# Nanobody design against a mycobacterial Knr4/Smi1-like protein

The target was a Knr4/Smi1-like domain-containing protein from Mycobacteriaceae.

Target sequence: MAVIESAARLFELLSAGGDEFTRYLRPGLSTQRMEDLLGRAGLPQPPPDVCEFYGAFNLVPGYQYELDQPSFYGIYWLLSFEDALAEWDYRRSNDYAEPPWQDAFPFLQEDGNVFLVETEADENGNHRVINDFLGDIPTATFSNLATMFDTFTEWLSSGALPAGHGRVPGYYEGDQQHVYEIAARLNPGIPYWEELLSQQRDTI

Starting nanobody: QVQLQESGGGLVQPGGSLRLSCAASGTILSLTIIGWYRQAPGKERELVASILLRGLKMYAESVEGRFTISRDNVKNTLYLQMNSLKPEDTAMYYCRDITTDSWGQGTQVTVSS

The predicted pose of the binder on its target:
Amino acid sequence: MAVIESAARLFELLSAGGDEFTRYLRPGLSTQRMEDLLGRAGLPQPPPDVCEFYGAFNLVPGYQYELDQPSFYGIYWLLSFEDALAEWDYRRSNDYAEPPWQDAFPFLQEDGNVFLVETEADENGNHRVINDFLGDIPTATFSNLATMFDTFTEWLSSGALPAGHGRVPGYYEGDQQHVYEIAARLNPGIPYWEELLSQQRDTI
Amino acid sequence: QVQLQESGGGLVQPGGSLRLSCAASGTILSLTIIGWYRQAPGKERELVASILLRGLKMYAESVEGRFTISRDNVKNTLYLQMNSLKPEDTAMYYCRDITTDSWGQGTQVTVSS
């Protein structure tokens, strides 16, 4: 499923619910512009899904530091390509994270907490989305960027999450069983959500 | 096969207006993400404006407030209304089906006194 179509569906849904996050959306970068920025930073080619996304969409660089702007998903800001490259360079240069996660591309961020896109595809051709939350073991959470965006859209459109007012609430703010069931269905091969469902059933 | 044909370019004075059109076949514009790009001499192509499936519009900062993208789903045609034109808007303008990475041949816009 194309990441561009999945992201576009989500962004239009968010815009209809309020325009706080979507007012920071910008047209994507040309391939040449992305190559120039990567070359200046001495960075390798990002995962294909990341390049596809930023070829269609970008964000105002630095918007997450403006007063009173909303997060994108839970506590996380969606990074502009420029800010993502700065974070990626930092993580690669300072040995900030354990291998292999130091090379994965940071896509969502809140301080030291990130969602990363794996540089290498898995056996199914997926560049997985990894939740690297400080103090926890980095954990695969979505099969790829497209399924992540599809999951957010279904969470909102089904009512599993509360109204987001132009953003995606964190998964923990919704009807947990419904949230986990949707995520497990849309992200095959990601055991995280099935494990949460199993724990839920055990506590009832 | 997607085919995109731009028209409406020309020579115009600073402060003037032009309306670009992009007639599409082999794709349905209401089911794809489509936009206008431009390339000035010696510069890289840049995305100027795009319109999403349900009509959400995005503009480069340099043109916001002056340009308006729109789509006629009956005619399957994309438009770019360009007002308050400046010499720096001089470029070859392309429409692109972003989803399929399909490009038109371009139409020249020249803003000169």

Every binding outcome here was judged from the interface of a predicted structure, and nothing was measured.

## CDR2 and the target's N-terminal helix

Step 1, L52V+L56E, was predicted to be deleterious. In the starting nanobody's CDR2 (numbered sequentially along the chain), Leu52 lay against target Ala8, Glu12 and Phe57, while Leu56 covered target Phe11, Glu12 and Ser15. The variant could not be placed reliably on the target. Valine has less reach than leucine, and glutamate would bring a negative charge beside target Glu12, so either mutation could have been responsible.

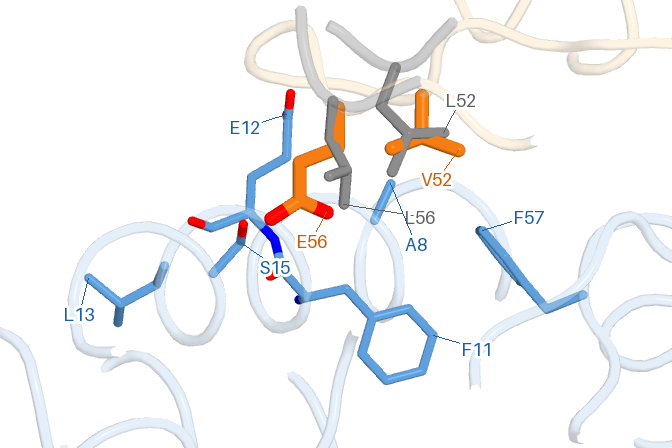
L52V+L56E laid onto the earlier pose near target Ala8, Phe11, Glu12 and Phe57, with old side chains in gray, new ones in orange and target residues in blue. These views use one predicted model apiece and draw its polar contacts as dashes; the description keeps to bonds found in a majority of the models.

With L52I+R54H+M58Y in step 2, the modelled interaction got weaker. Binder Arg54 had touched target Glu12 and made a backbone hydrogen bond to it, and binder Met58 had rested on target Leu25, Pro27 and Phe57. No dependable binding mode remained, so the altered branching at 52 could not be separated from the new rings at 54 and 58.

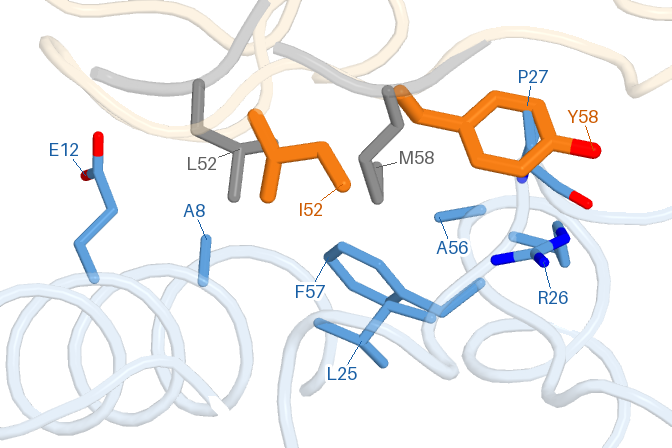
L52I and M58Y laid onto the earlier pose, with target Ala8, Glu12, Leu25, Pro27 and Phe57.

Step 3 made L52G alone, which was predicted to be deleterious. Glycine removed the side chain that had spanned from the target's helix to its strand residue Phe57, and the nanobody's placement became uncertain. Lost nonpolar packing was the likely cause, perhaps compounded by a more flexible loop.

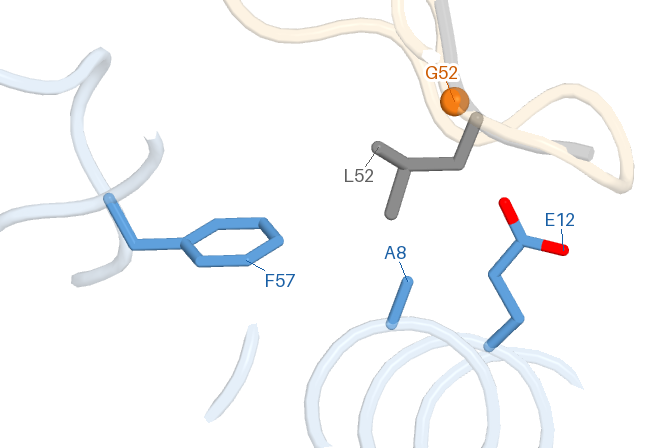
L52G beside target Ala8, Glu12 and Phe57.

In step 4, L52F+T99R weakened the modelled interaction. Phenylalanine put a rigid ring where Leu52 had fitted, and arginine replaced a CDR3 threonine that only grazed target Glu5. Crowding at 52 was plausible, but there was no trustworthy complex to confirm it. The starting design remained the current lead.

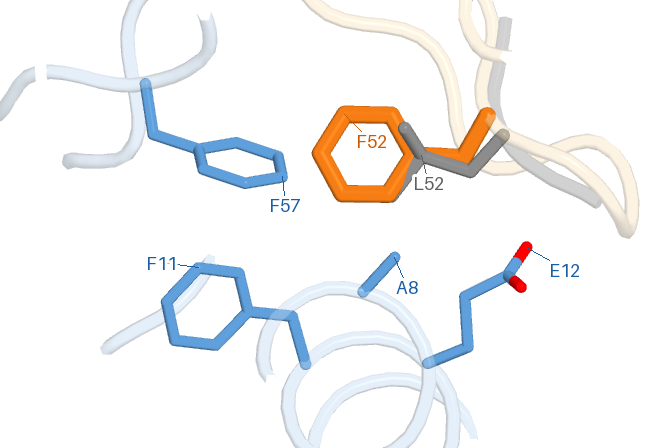
L52F among target Ala8, Phe11, Glu12 and Phe57.

## CDR3 and the patch around target Ala56 and Phe57

Step 5, I98F, was predicted to be strongly beneficial. This CDR3 position contacted target Ala56 both before and after the mutation, and elsewhere binder Met58 gained a contact with target Arg26. Alanine's small side chain may have left room for a broad ring to bury more surface and settle the nanobody more closely. The Phe98 variant became the current lead.

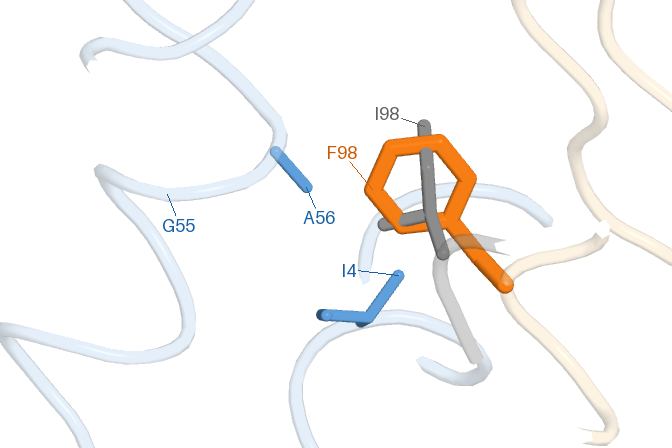
I98F with target Ile4, Gly55 and Ala56.

The modelled interaction became much weaker with L52Y+R96L+T99I in step 6. In CDR3, Arg96 and Thr99 had made only glancing contact with target Met1 and Glu5, respectively, whereas Leu52 had been well engaged. That made the bulky, more polar tyrosine the natural suspect for the loss of a defined pose, although its effect was not isolated.

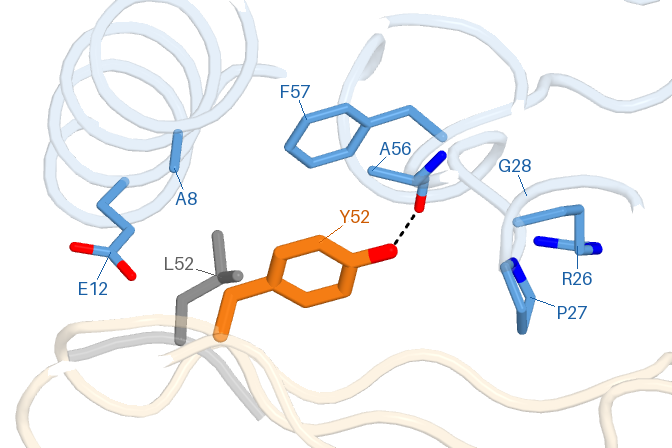
L52Y with target Ala8, Glu12, Pro27, Ala56 and Phe57.

Step 7 combined M58D+Y59R+F98W and was predicted to be strongly deleterious. Binder Met58 had lain across target Leu25, Arg26, Pro27 and Phe57, with Tyr59 at the edge of that patch. Aspartate is short and costly to bury on a largely nonpolar surface, arginine at 59 might have repelled target Arg26, and tryptophan might have outgrown the space by target Ala56. No reliable complex emerged to distinguish these explanations.

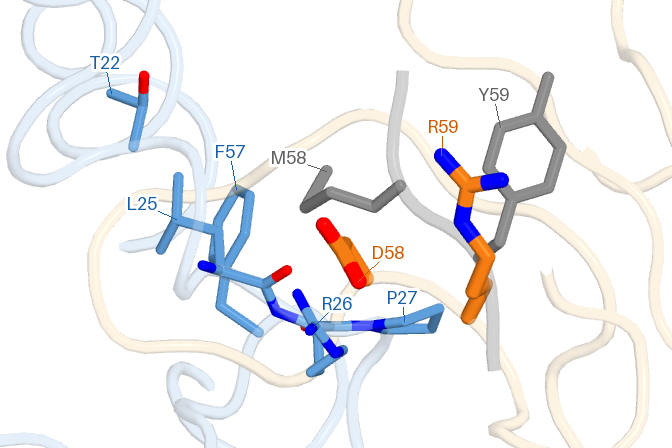
M58D and Y59R laid onto the earlier pose near target Leu25, Arg26, Pro27 and Phe57.

## The CDR2 turn and its flanks around target Glu12

In step 8, L53P+R54K made the modelled interaction stronger. Binder Leu53 had formed a backbone hydrogen bond to target Glu12, whereas proline, which has no amide hydrogen, only brushed that residue. Lys54 kept the packing and backbone bond that arginine had made there. The contacts did not explain the gain, though proline may have held the turn in a suitable shape. Both mutations joined Phe98 in the current lead.

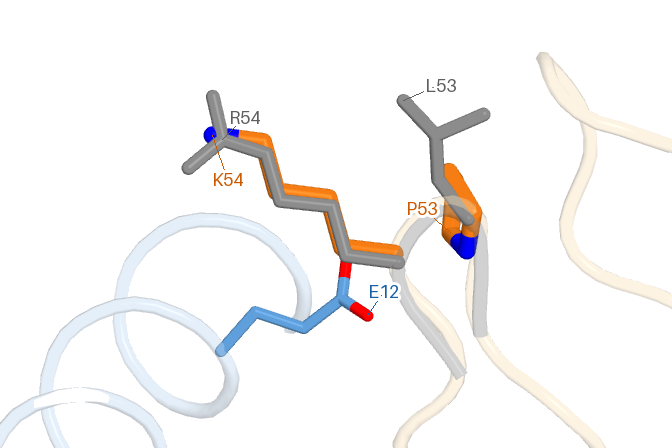
L53P+R54K next to target Glu12.

Step 9, K54R+T99D, was predicted to be deleterious. Arginine met target Glu12 just as lysine had, but binder Asp99 placed a negative charge near target Glu5. Binder Glu44 also lost its hydrogen bond to the backbone of target Gln32, and binder Asp101 lost contact with target Met1. Charge repulsion was a reasonable explanation, without excluding a preference for lysine at 54.

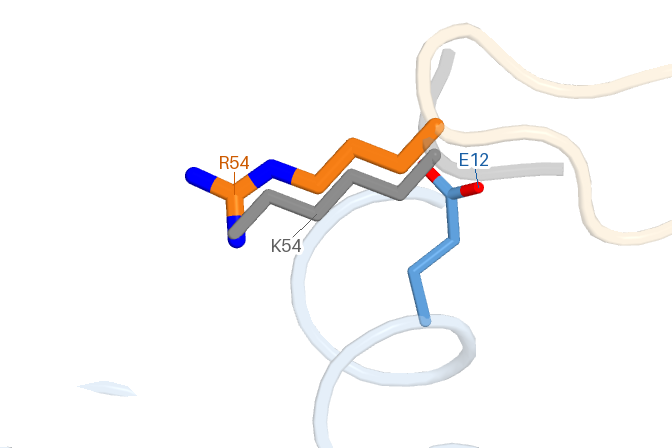
K54R next to target Glu12.

L52N+M58Y, in step 10, left the modelled interaction far weaker. Binder Leu52 and Met58 had both leaned on target Phe57, and with both replaced the prediction found no convincing arrangement. A polar amide at 52 probably suited that surface poorly, and tyrosine at 58 may have been too large.

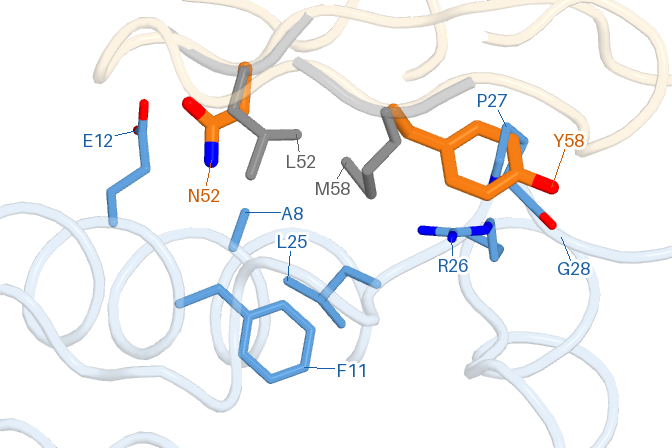
L52N+M58Y laid onto the earlier pose, with target Ala8, Phe11, Glu12, Leu25 and Pro27.

Step 11 was the single mutation L56A, predicted to be strongly deleterious. Leucine had packed against target Phe11, Glu12 and Ser15 and made a backbone hydrogen bond to Glu12. Alanine could in principle make the same bond, yet the binding mode was no longer clear, suggesting that the leucine side chain itself was an anchor.

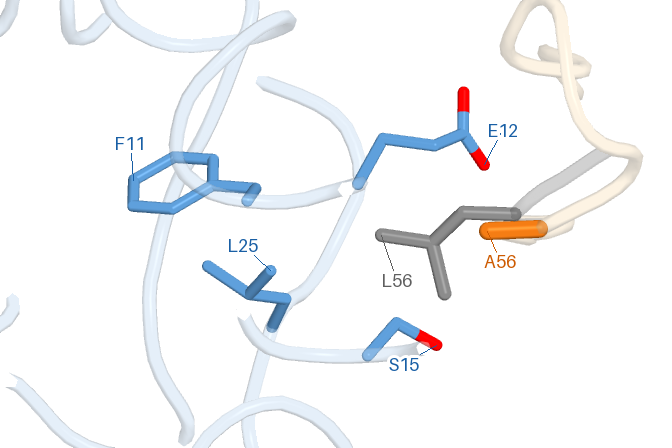
L56A with target Phe11, Glu12, Ser15 and Leu25.

## Contacts along the target's helix and the strand at Pro27

Step 12, Y59Q+T99V, was predicted to be neutral. Glutamine skimmed target Arg26 and Pro27 as tyrosine had, so the ring at 59 seemed dispensable. Binder Val99 made fuller contact with target Glu5, while binder Asp101 lost its contact with target Met1, possibly an even trade. Neither mutation was kept.

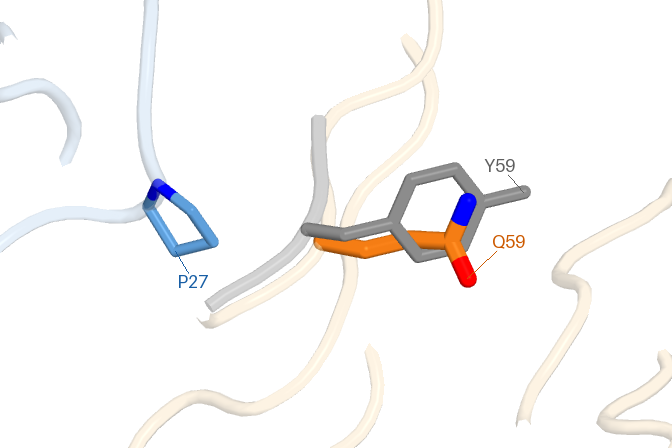
Y59Q near target Pro27.

After I33V in step 13, the modelled interaction was essentially unchanged. In CDR1, Ile33 had reached target Ile4, Glu5 and Ala8, and the shorter valine retained only Ile4. Binder Phe98 gained a contact with that same Ile4, which may have compensated. The current lead kept its isoleucine.

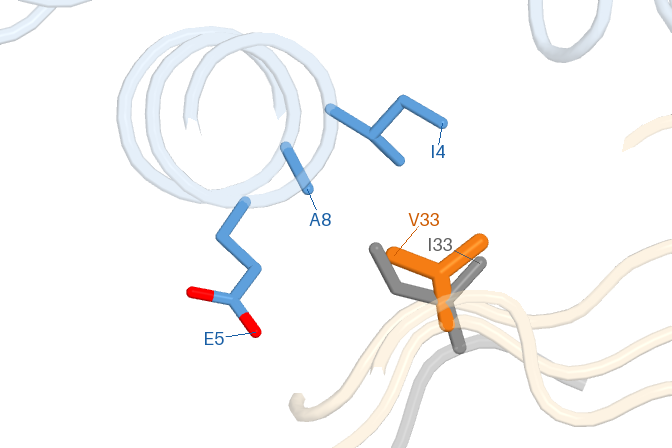
I33V facing target Ile4, Glu5 and Ala8.

Step 14 introduced L56D+Y59F, a pair predicted to be strongly deleterious. Phenylalanine merely removed a hydroxyl from a peripheral binder residue, whereas aspartate replaced the leucine covering target Phe11 with a short acid close to target Glu12. The variant had no well-defined position on the target. Given the result for alanine, the mutation at 56 was the likelier cause.

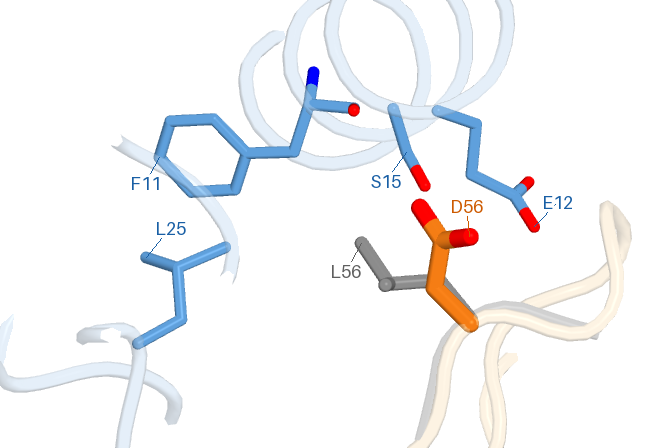
L56D laid onto the earlier pose beside target Phe11, Glu12, Ser15 and Leu25.

With I33V+P53L in step 15, the modelled interaction got weaker. Valine repeated the contact changes of step 13, binder Leu53 regained its backbone hydrogen bond to target Glu12, and binder Thr99 gained a hydrogen bond to target Glu5. Because I33V alone had been neutral, the decline pointed to the loss of proline. The shape of the turn apparently mattered more than the added hydrogen bonds.

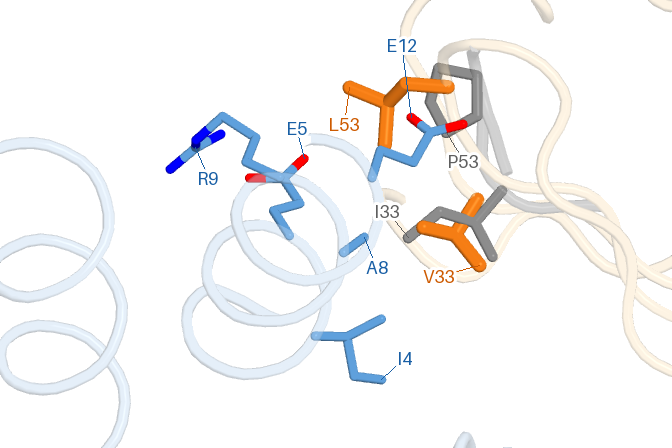
I33V+P53L along target Ile4, Glu5, Ala8, Arg9 and Glu12.

Step 16, K54Y+L56V+Y59L, was predicted to be strongly deleterious. Binder Tyr54 preserved the contacts with target Glu12, and binder Leu59 stayed at the margin of target Arg26 and Pro27. Val56 also held on to Glu12 but no longer reached target Phe11 or Ser15. That loss fitted a need for leucine's length at 56, although the other mutations may have contributed.

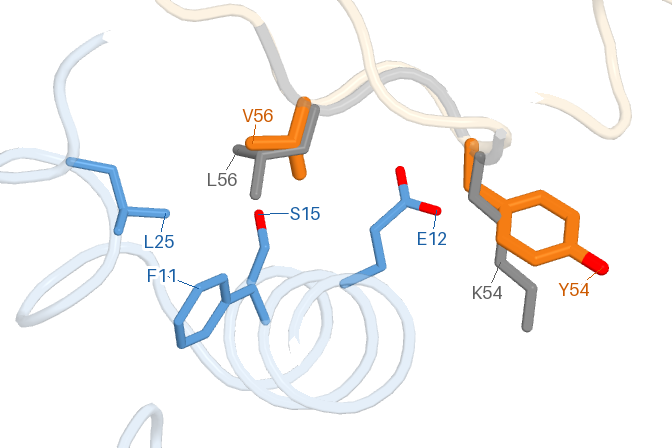
K54Y and L56V with target Phe11, Glu12, Ser15 and Leu25.

In step 17, M58W alone greatly weakened the modelled interaction. The flexible methionine had fitted against target Leu25, Arg26, Pro27 and Phe57, but tryptophan gave no credible pose. The site probably lacked room for a large ring, in keeping with both earlier variants that carried tyrosine there.

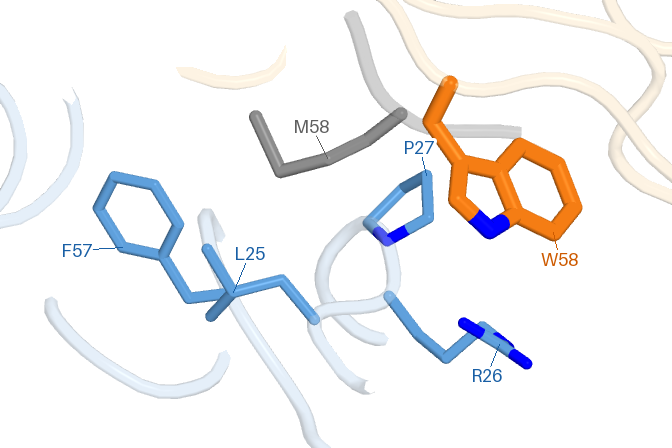
M58W against target Leu25, Arg26, Pro27 and Phe57.

Step 18, I33V+M58L+T99K, was predicted to be beneficial. Binder Leu58 kept all of methionine's target partners, Val33 again contacted only target Ile4, and Lys99 lightly touched target Met1 and Glu5. Leucine may have filled the patch with less flexibility to lose, and lysine may have been drawn toward the acidic Glu5. I33V had been neutral alone, so the gain probably involved one or both of the other mutations. All three entered the current lead.

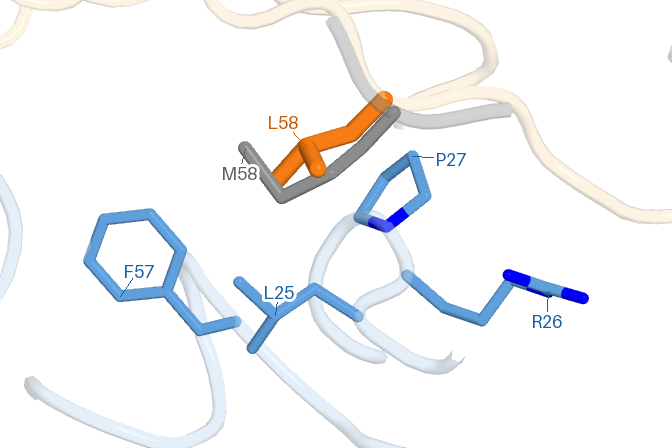
M58L against target Leu25, Arg26, Pro27 and Phe57.

## The whole interface

The best design came from step 18 and carried I33V+L53P+R54K+M58L+I98F+T99K. Its modelled interaction was far stronger than that of the starting nanobody, and its interface was predicted with confidence.

Final nanobody: QVQLQESGGGLVQPGGSLRLSCAASGTILSLTVIGWYRQAPGKERELVASILPKGLKLYAESVEGRFTISRDNVKNTLYLQMNSLKPEDTAMYYCRDFKTDSWGQGTQVTVSS

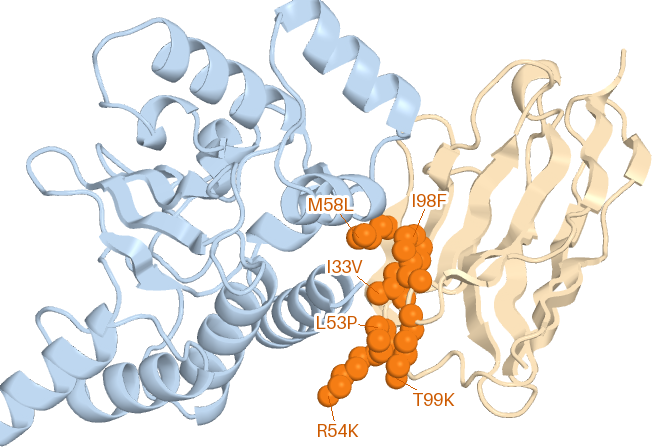
The whole final complex, with the target in pale blue, the binder in pale orange and side chains that differ from the start as orange spheres.

The predictions favored medium-sized aliphatic side chains at three CDR2 positions: Leu52 against target Ala8, Glu12 and Phe57, Leu56 over target Phe11, Glu12 and Ser15, and leucine or methionine at 58 on the target's strand residues Leu25 to Pro27 and Phe57. In CDR3 they favored Phe98, which ended up against target Ile4 and Ala56 and gave the only large gain. Target Glu12 was held by backbone hydrogen bonds from binder residues 54 and 55, in a turn that fared best with Pro53 and Lys54.

The periphery appeared more tolerant. Binder position 33 accepted isoleucine or valine, 59 accepted tyrosine or glutamine, and 99 accepted threonine, valine or lysine. In the final framework, Glu44 met target Gln32, Leu47 lay on target Pro27, and Glu64 formed a salt bridge with target Arg26, but no mutation tested their importance.

The predictions argued most directly against removing the side chain at binder position 52, shortening it at 56, or placing tryptophan at 58. On the less certain evidence of combined mutations, they also disfavored every other replacement tried for Leu52, tyrosine or aspartate at 58, and acidic residues at 56 or 99, close to the target's own Glu12 and Glu5.